# Tuning a nanobody against a putative pterin-4-alpha-carbinolamine dehydratase

The target is a putative pterin-4-alpha-carbinolamine dehydratase, possibly just one domain of it: MSELAQERCVACRKSAPRVTSGDVAELKPQIPDWMLYEVGGIPRLERIFRFPDFKTALAFTVRVGDLAEAEEHHPMLVTEWGRVTVMWWTHAINGLHRNDFVMAAKTDQLAAEFAERSHDQMR

The starting binder is a 116-residue nanobody: QVQLVESGGGLVQPGGRLRLSCAASGFTEPIQSFQWYRQSPGTERELVAAILLNLGFADYGDSVKGRFTISRDNAKTTVYLEMNSLKPEDTATYYCSAGTSTPQYWGRGTQVTVSS

Here is the predicted structure of the unmutated complex.
Amino acid sequence: MSELAQERCVACRKSAPRVTSGDVAELKPQIPDWMLYEVGGIPRLERIFRFPDFKTALAFTVRVGDLAEAEEHHPMLVTEWGRVTVMWWTHAINGLHRNDFVMAAKTDQLAAEFAERSHDQMR
Amino acid sequence: QVQLVESGGGLVQPGGRLRLSCAASGFTEPIQSFQWYRQSPGTERELVAAILLNLGFADYGDSVKGRFTISRDNAKTTVYLEMNSLKPEDTATYYCSAGTSTPQYWGRGTQVTVSS
């Protein structure tokens, strides 16, 4: 569990600066399973979570949605049979803000808790 | 005219190595990132490696982490993918992609086949 998962998101205005290379060097190691890449000049954090079926994948999607509403910071979610792709970036700045790393860390924590409950129910 | 030309693909035995190159030309805006993707028949295109030039950061997909390395030349017009400890499941067409502010550009691909 990373220190980032304990942090709350902050309001981010359109003028807020994107994370720097120094920020990435500090933050990315706390979410090592997320891939940082860029499409059309917009960097993002992405992780794919795998599940046994569509119903379980959809349930996880809903849990990530609840997290996003609680933090008022929202992802792109793609739900397919057996997998959910979660992507974080900050639309207001068309790039990465510290909030995106916070939400990635919270998503990891949620996935670990979700897997534990799902495993227990399958027993 | 913007071009991305991949080279260095070929047939290699399991455990072998290859170095892919992607030469970029014709760009009128600064390139902000290079990425390598791969695709096998019947599968979706998979992001393999990325290097974000403005952030000075390179990242990799889980299936290749520790085996592949993305790098660039000093002129930042050629990107490389060093592939070590190759496995049959690495068999795919490998595509280079380069990003500017907009749009995203793609090469035509180079074939890598890992087989005994």
């Amino acid at each position: 569990m990373s220190e980032l998962a304990q942090e709350r998101c902050v309001a981010c205005r359109k003028s807020a600066p994107r994370v720097t290379s120094g920020d990435v060097a500090e933050l990315k190691p706390q979410i090592p399973d997320w891939m940082l890449y860029e499409v059309g000049g917009i960097p993002r954090l992405e992780r794919i979570f795998r599940f046994p079926d569509f119903k379980t994948a959809l349930a996880f999607t809903v849990r990530v949605g609840d997290l996003a509403e609680a933090e008022e910071h929202h992802p792109m979610l793609v739900t397919e049979w057996g997998r959910v792709t979660v992507m974080w970036w900050t639309h207001a700045i068309n790039g990465l803000h510290r909030n995106d790393f916070v939400m990635a860390a919270k998503t990891d924590q949620l996935a670990a808790e979700f897997a534990e409950r799902s495993h227990d129910q399958m027993r | 005219q913007v071009q991305l030309v991949e080279s260095g693909g070929g047939l290699v035995q399991p455990g072998g190595r290859l170095r892919l190159s992607c030469a970029a030309s014709g760009f009128t805006e600064p390139i902000q990132s290079f990425q390598w993707y791969r695709q096998s028949p019947g599968t979706e295109r998979e992001l393999v490696a990325a290097i974000l030039l403005n952030l000075g950061f390179a990242d990799y997909g889980d299936s290749v982490k520790g085996r592949f390395t993305i790098s660039r030349d000093n002129a930042k017009t050629t990107v490389y993918l060093e592939m070590n400890s190759l496995k049959p499941e690495d068999t795919a067409t490998y595509y280079c992609s380069a990003g500017t502010s907009t749009p995203q550009y793609w090469g035509r691909g180079t074939q890598v086949t890992v087989s005994s």

The site centers on a target strand running from Met35 to Val39 and the loop after it, which holds Gly40 and Gly41. Nearby lie the target's Thr20 and a helix bearing Val24 and Lys28. The nanobody meets this surface with all three CDR loops and part of its framework.

Residues are numbered sequentially along each chain, with no antibody numbering scheme. All structures and binding effects here are computed, and only experiments could confirm them.

## S33K + L52R

What happens with positive charges at binder positions 33 and 52? This candidate is a far poorer predicted binder than the start. In the starting design, Ser33 in CDR1 hydrogen-bonds to the target's Glu38, while Leu52 in CDR2 rests against the target's Leu36, Tyr37 and Glu38. With the mutations, no reliable pose emerges. A glutamate might seem to invite lysine or arginine, but these long side chains may not fit, and either could be responsible.

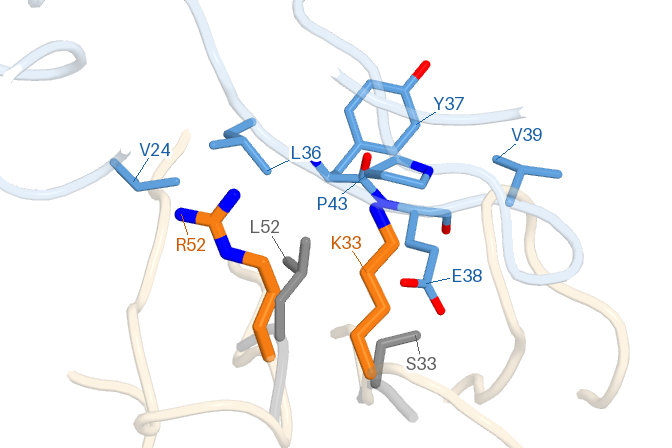
S33K + L52R laid onto the earlier design's pose near target Leu36, Tyr37 and Glu38, with old side chains in gray, new ones in orange and target residues in blue. Each close-up shows one of several predicted models, with close polar atoms joined by dashes; a bond that most other predictions lack is treated as absent in the text.

## F57Y

How does a hydroxyl on the ring of binder Phe57 fare? Computed binding drops sharply. This CDR2 phenylalanine lies against the target's Val24, Lys28 and Leu36, and the tyrosine version cannot be placed with confidence. A polar tip may be unwelcome among those mostly greasy side chains.

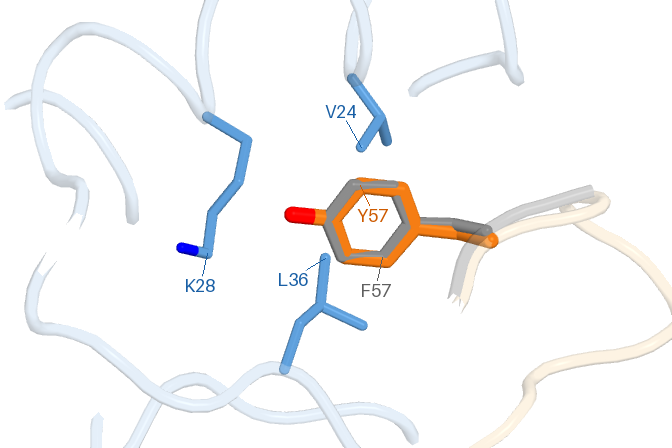
F57Y beside target Val24, Lys28 and Leu36.

## L52I

Does swapping binder Leu52 for its isomer matter? The modelled interaction gets stronger, and L52I is carried forward. Isoleucine touches the target's Leu36, Tyr37 and Glu38 just as leucine does, so the contacts don't explain the gain. Branching closer to the backbone may give a snugger fit or steady the loop.

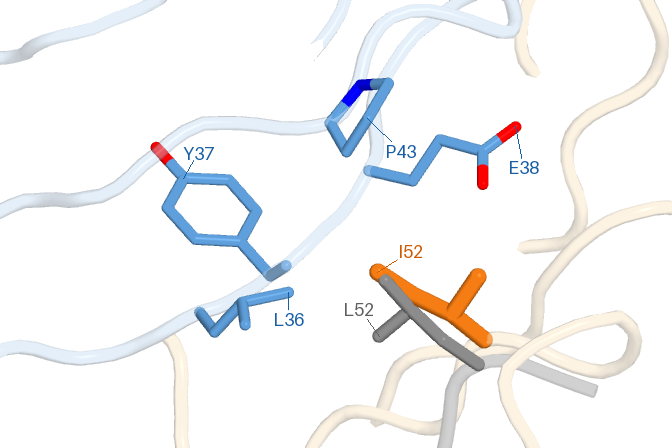
L52I with target Leu36, Tyr37, Glu38 and Pro43.

## I52Y

What about an aromatic ring at the same position? It underperforms badly in silico against the best design so far. Binder Ile52 sits on the target strand from Leu36 to Glu38, whereas tyrosine yields no trustworthy pose. The space probably suits a compact aliphatic side chain better than a large ring.

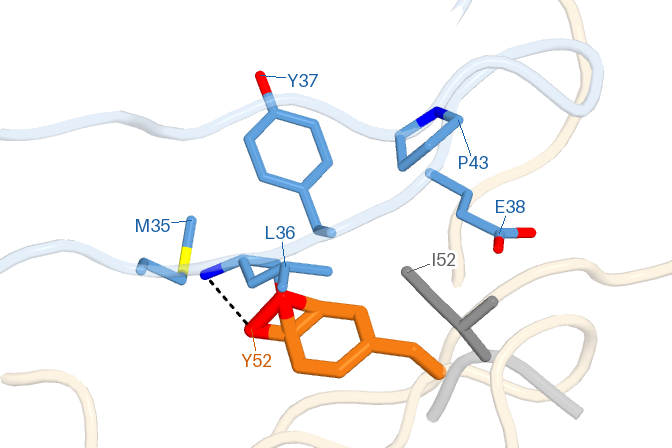
I52Y along the target stretch from Met35 to Glu38.

## D59M

What does methionine do in place of binder Asp59? Computed binding goes down steeply. The CDR2 aspartate forms a salt bridge with the target's Lys28, hydrogen-bonds to the backbone of its Leu36 and leans on its Met35. Methionine lacks the carboxylate for that polar work, which likely explains why the complex no longer settles into a dependable pose.

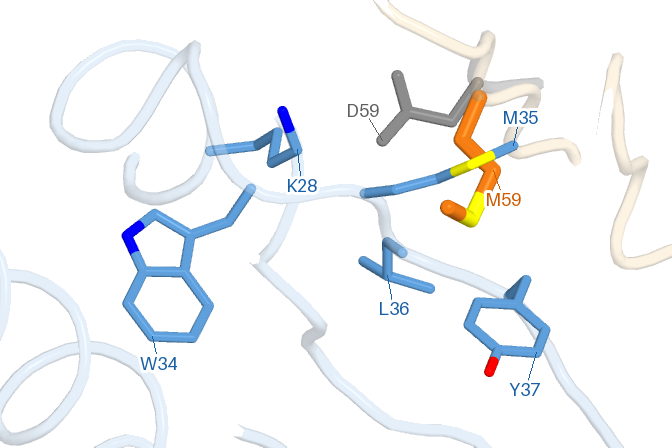
D59M laid onto the earlier design's pose, near target Lys28, Met35 and Leu36.

## L55F + T100N

How do a ring in CDR2 and an amide in CDR3 perform together? The modelled interaction becomes much weaker. Beforehand, binder Leu55 touches the target's Thr20, and binder Thr100 shares a backbone-to-backbone hydrogen bond with the target's Gly41. Afterward, the pose is uncertain. The ring could crowd its neighbors or the asparagine could reshape CDR3, and this pair cannot tell us which.

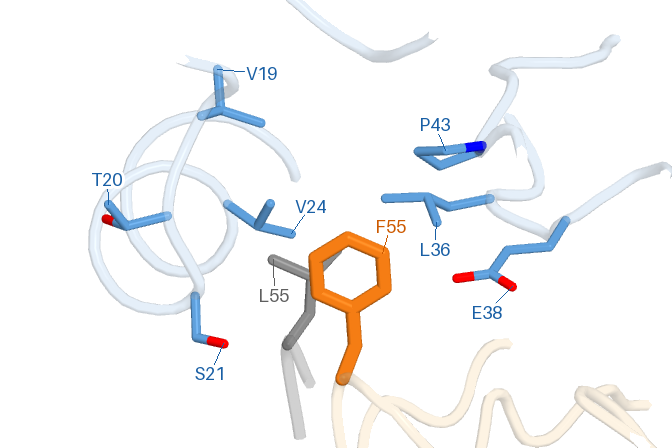
L55F near target Val19, Thr20, Ser21 and Val24.

## Q104D

What comes of a shorter, acidic side chain at binder position 104? This candidate outperforms the best design so far in silico, so Q104D joins L52I. In CDR3, Gln104 touches the target's Val39 and hydrogen-bonds to the backbone of its Gly40. Aspartate keeps only the hydrogen bond, and binder Gln35 also loses its bond to the backbone of target Glu38.

Those losses offer no account of the gain. One possibility is that a short, charged side chain holds the Gly40 bond more firmly than a flexible glutamine.

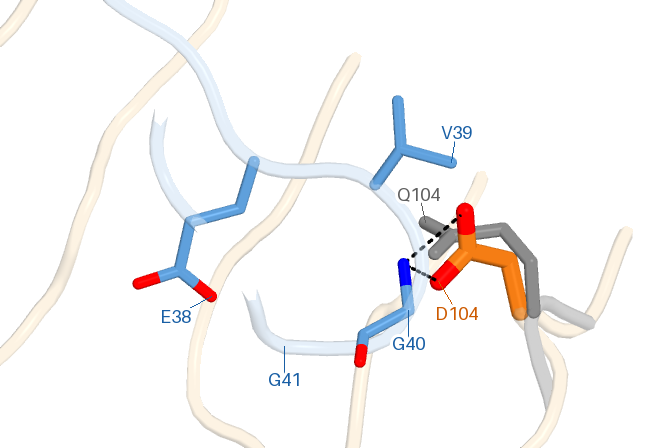
Q104D beside target Glu38, Val39, Gly40 and Gly41.

## F57N + D59I

What if binder position 57 turns polar while 59 turns hydrophobic? The result is a much poorer predicted binder, with no convincing pose. Asparagine gives up the ring that covers the target's Val24, Lys28 and Leu36, and isoleucine gives up the charge that pairs with that lysine. The outcome fits the earlier single mutations at both positions, though the blame cannot be divided.

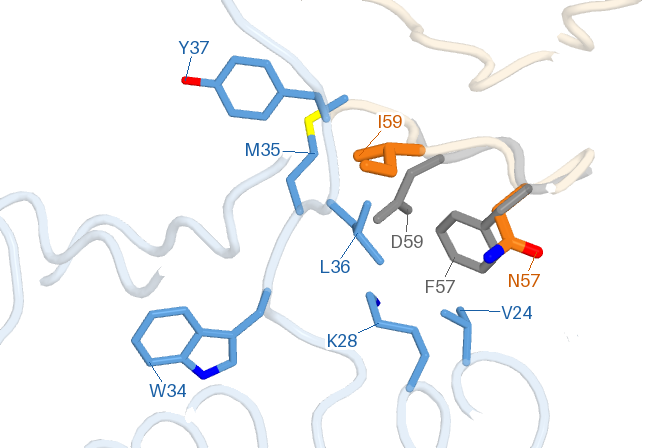
F57N + D59I laid onto the earlier design's pose, near target Val24, Lys28, Met35 and Leu36.

## Q32K + N54T

What is the effect of lysine at binder position 32 and threonine at 54? Computed binding goes up, and both mutations are kept alongside L52I and Q104D. Before and after, position 32 in CDR1 only grazes the target's Glu38 and Gly41, and position 54 in CDR2 only brushes that same glutamate.

The visible change is that binder Ser33 regains its hydrogen bond to target Glu38, which was present at the start but had since lapsed. The pair may help position the serine, and lysine may benefit from the nearby negative charge, but neither mutation can be credited alone.

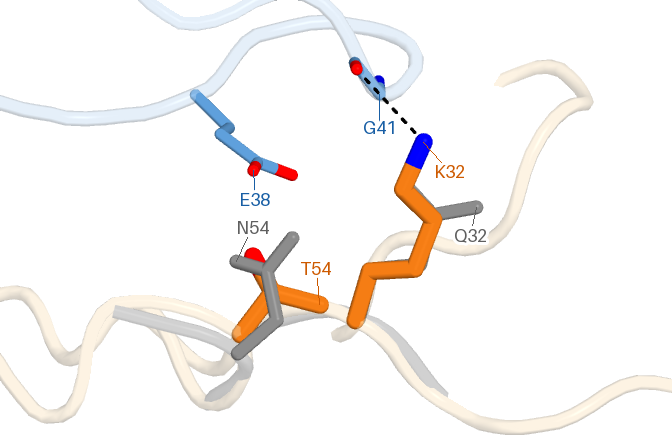
Q32K + N54T with target Glu38 and Gly41.

## F57Y with Lys32, Ile52, Thr54 and Asp104

How does tyrosine at binder position 57 behave in this updated background? It underperforms in silico. This time a pose holds, with tyrosine lying against the target's Val24, Lys28 and Leu36 as phenylalanine does. The ring evidently fits, so the hydroxyl may be the cost. Binder Lys32 also ends up near the target's Arg18, a meeting of like charges that could contribute.

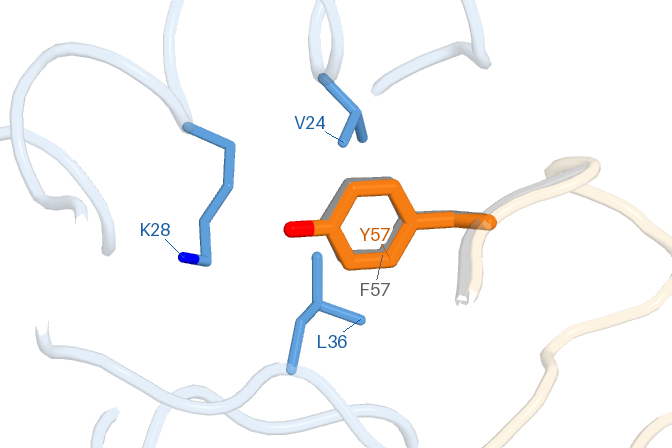
F57Y in the updated design, with target Val24, Lys28 and Leu36.

## F57Y + S101G

And if that tyrosine comes with a glycine in CDR3? The modelled interaction is weaker than in the best design so far. Binder Tyr57 keeps the phenylalanine's contacts. Binder Ser101 only skims the target's Gly40, while its glycine replacement forms a backbone-to-backbone hydrogen bond with the target's Gly41. That bond is not enough to put the pair ahead, and since S101G is not tested alone, its own worth is unknown.

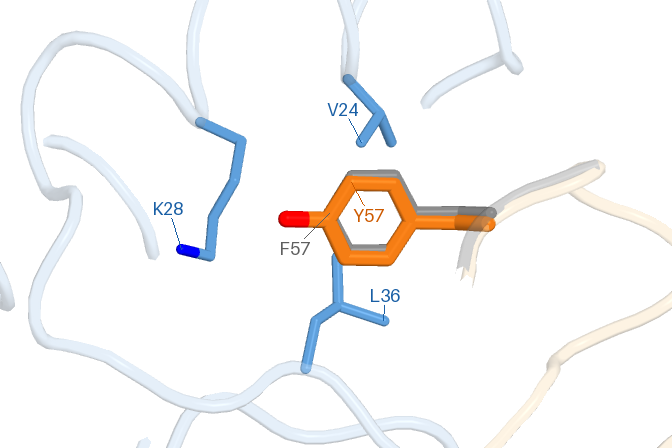
F57Y against target Val24, Lys28 and Leu36.

## A50W

What does tryptophan do in place of binder Ala50? Computed binding falls a long way. The CDR2 alanine touches the target's Tyr37, and tryptophan adds contact with its Met35 and a hydrogen bond to the backbone of its Leu36. Binder Leu55 also reaches target Val19.

In the binder's framework, however, Leu47 leaves target Met35, and Glu44 loses both its salt bridge to target Arg83 and its unfavorable closeness to target Glu80. The bulky ring seems to wedge the framework away, a reminder that local gains can come at a price elsewhere.

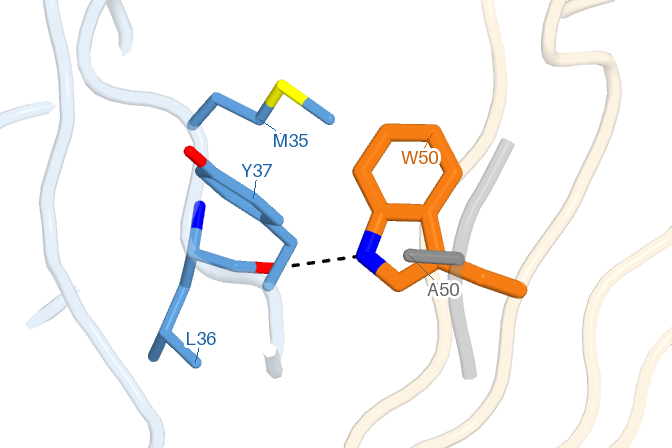
A50W with target Met35, Leu36 and Tyr37.

## D104L

How does leucine compare with aspartate at binder position 104? It makes a far poorer predicted binder. The two are similar in shape, but leucine's side chain cannot hydrogen-bond. The link to the backbone of target Gly40 disappears, leaving just a glancing contact with target Glu38, which suggests that polarity matters here.

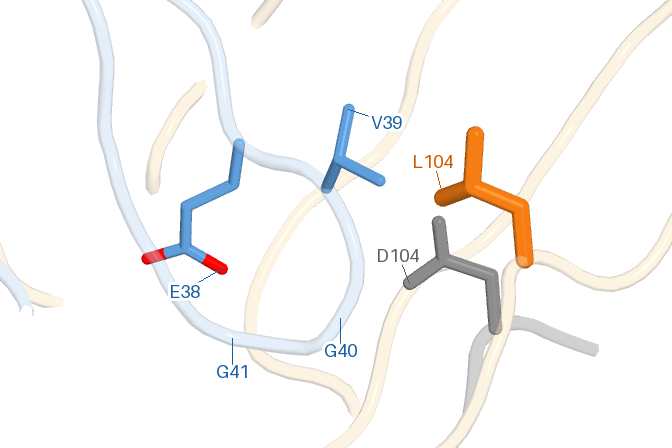
D104L near the target stretch from Glu38 to Gly41.

## S33T

What difference does one methyl group make at binder position 33? The modelled interaction weakens greatly. Threonine still touches the target's Glu38 but lacks serine's hydrogen bond to it. The methyl probably turns the hydroxyl away or crowds the glutamate, so even a conservative swap can upset a precise polar contact.

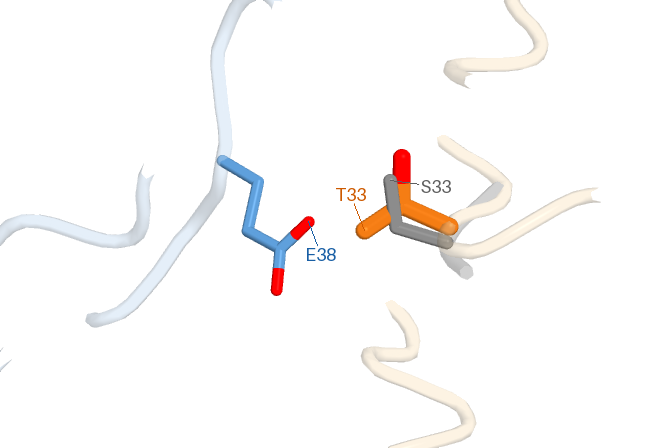
S33T beside target Glu38.

## L55I

What does isoleucine bring to binder position 55? This candidate underperforms in silico. Leucine nestles against the target's Thr20 and Val24, while isoleucine makes only faint contact with its Val19, Ser21, Val24 and Leu36. The swap that helps at position 52 hurts here, perhaps because this spot needs bulk farther from the backbone.

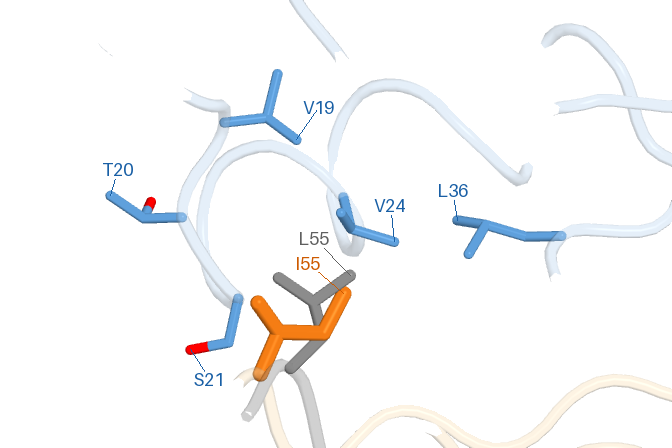
L55I among target Val19, Thr20, Ser21, Val24 and Leu36.

## I52L + P103R

How does leucine at binder position 52 fare with arginine at 103? Computed binding goes down. Leucine meets the target's Leu36, Tyr37 and Glu38 as isoleucine does, and neither proline nor arginine at 103 in CDR3 makes lasting contact with the target. The decline agrees with the earlier preference for isoleucine, although losing proline could also loosen the loop.

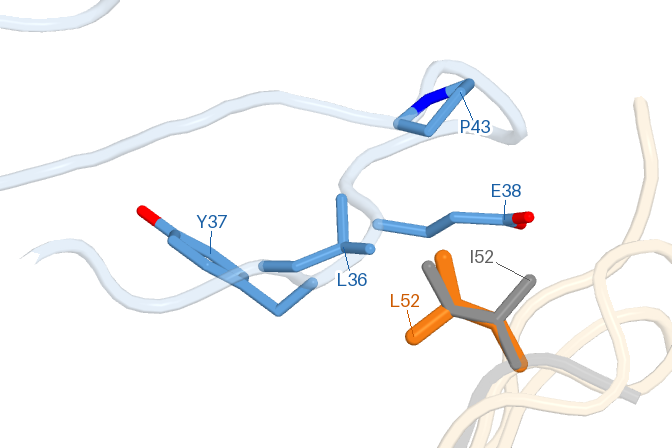
I52L with target Leu36, Tyr37, Glu38 and Pro43.

## D104F

What about a ring at binder position 104? The modelled interaction gets far weaker. Phenylalanine settles against the target's Val39 but gives up the hydrogen bond to its Gly40 backbone, and binder Leu55 slips off target Thr20. Both hydrophobic replacements at 104 lose that bond, and greasy contact apparently cannot make up for it.

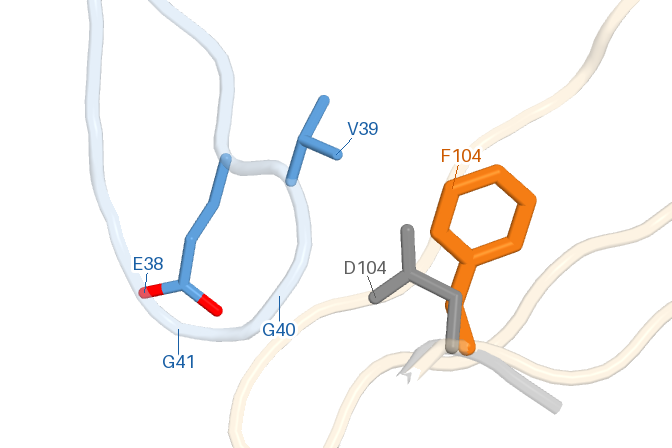
D104F near target Glu38, Val39, Gly40 and Gly41.

## What this target wants from a binder

The best design overall carries Q32K + L52I + N54T + Q104D: QVQLVESGGGLVQPGGRLRLSCAASGFTEPIKSFQWYRQSPGTERELVAAIILTLGFADYGDSVKGRFTISRDNAKTTVYLEMNSLKPEDTATYYCSAGTSTPDYWGRGTQVTVSS

It is a far better predicted binder than the start, though confidence in its modelled interface is only moderate.

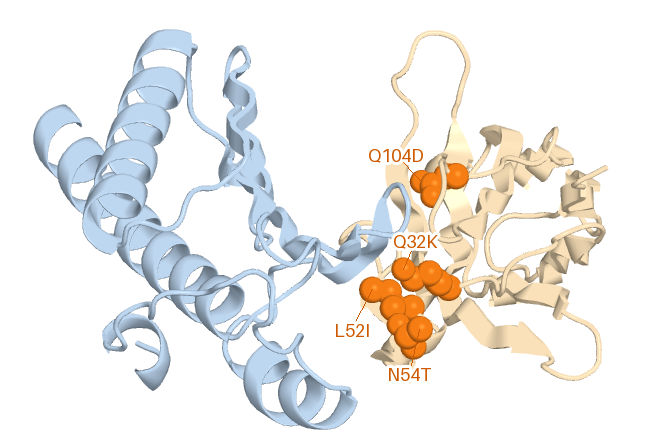
The whole final complex, with the target in pale blue, the binder in pale orange and side chains that differ from the start as orange spheres.

The predictions favor a closely fitted hydrophobic surface on CDR2. That means isoleucine at binder position 52 over the target strand, leucine at 55 against target Thr20 and Val24, and phenylalanine at 57 against target Val24, Lys28 and Leu36. A small alanine at 50 appears to let the binder's framework stay close, with Leu47 on target Met35 and Tyr37, and Glu44 paired with target Arg83.

Around that surface, they favor short polar side chains on the binder: Ser33 for target Glu38, Asp59 for target Lys28 and the Leu36 backbone, and Asp104 for the target's Gly40 backbone. Binder Lys32 and Thr54 are supported only as a pair.

The computed results argue against large rings at binder positions 50 and 52, tyrosine at 57, threonine at 33, isoleucine at 55, and hydrophobic replacements at 59 or 104. At this site, they favor keeping the polar anchors and refining shape over adding bulk.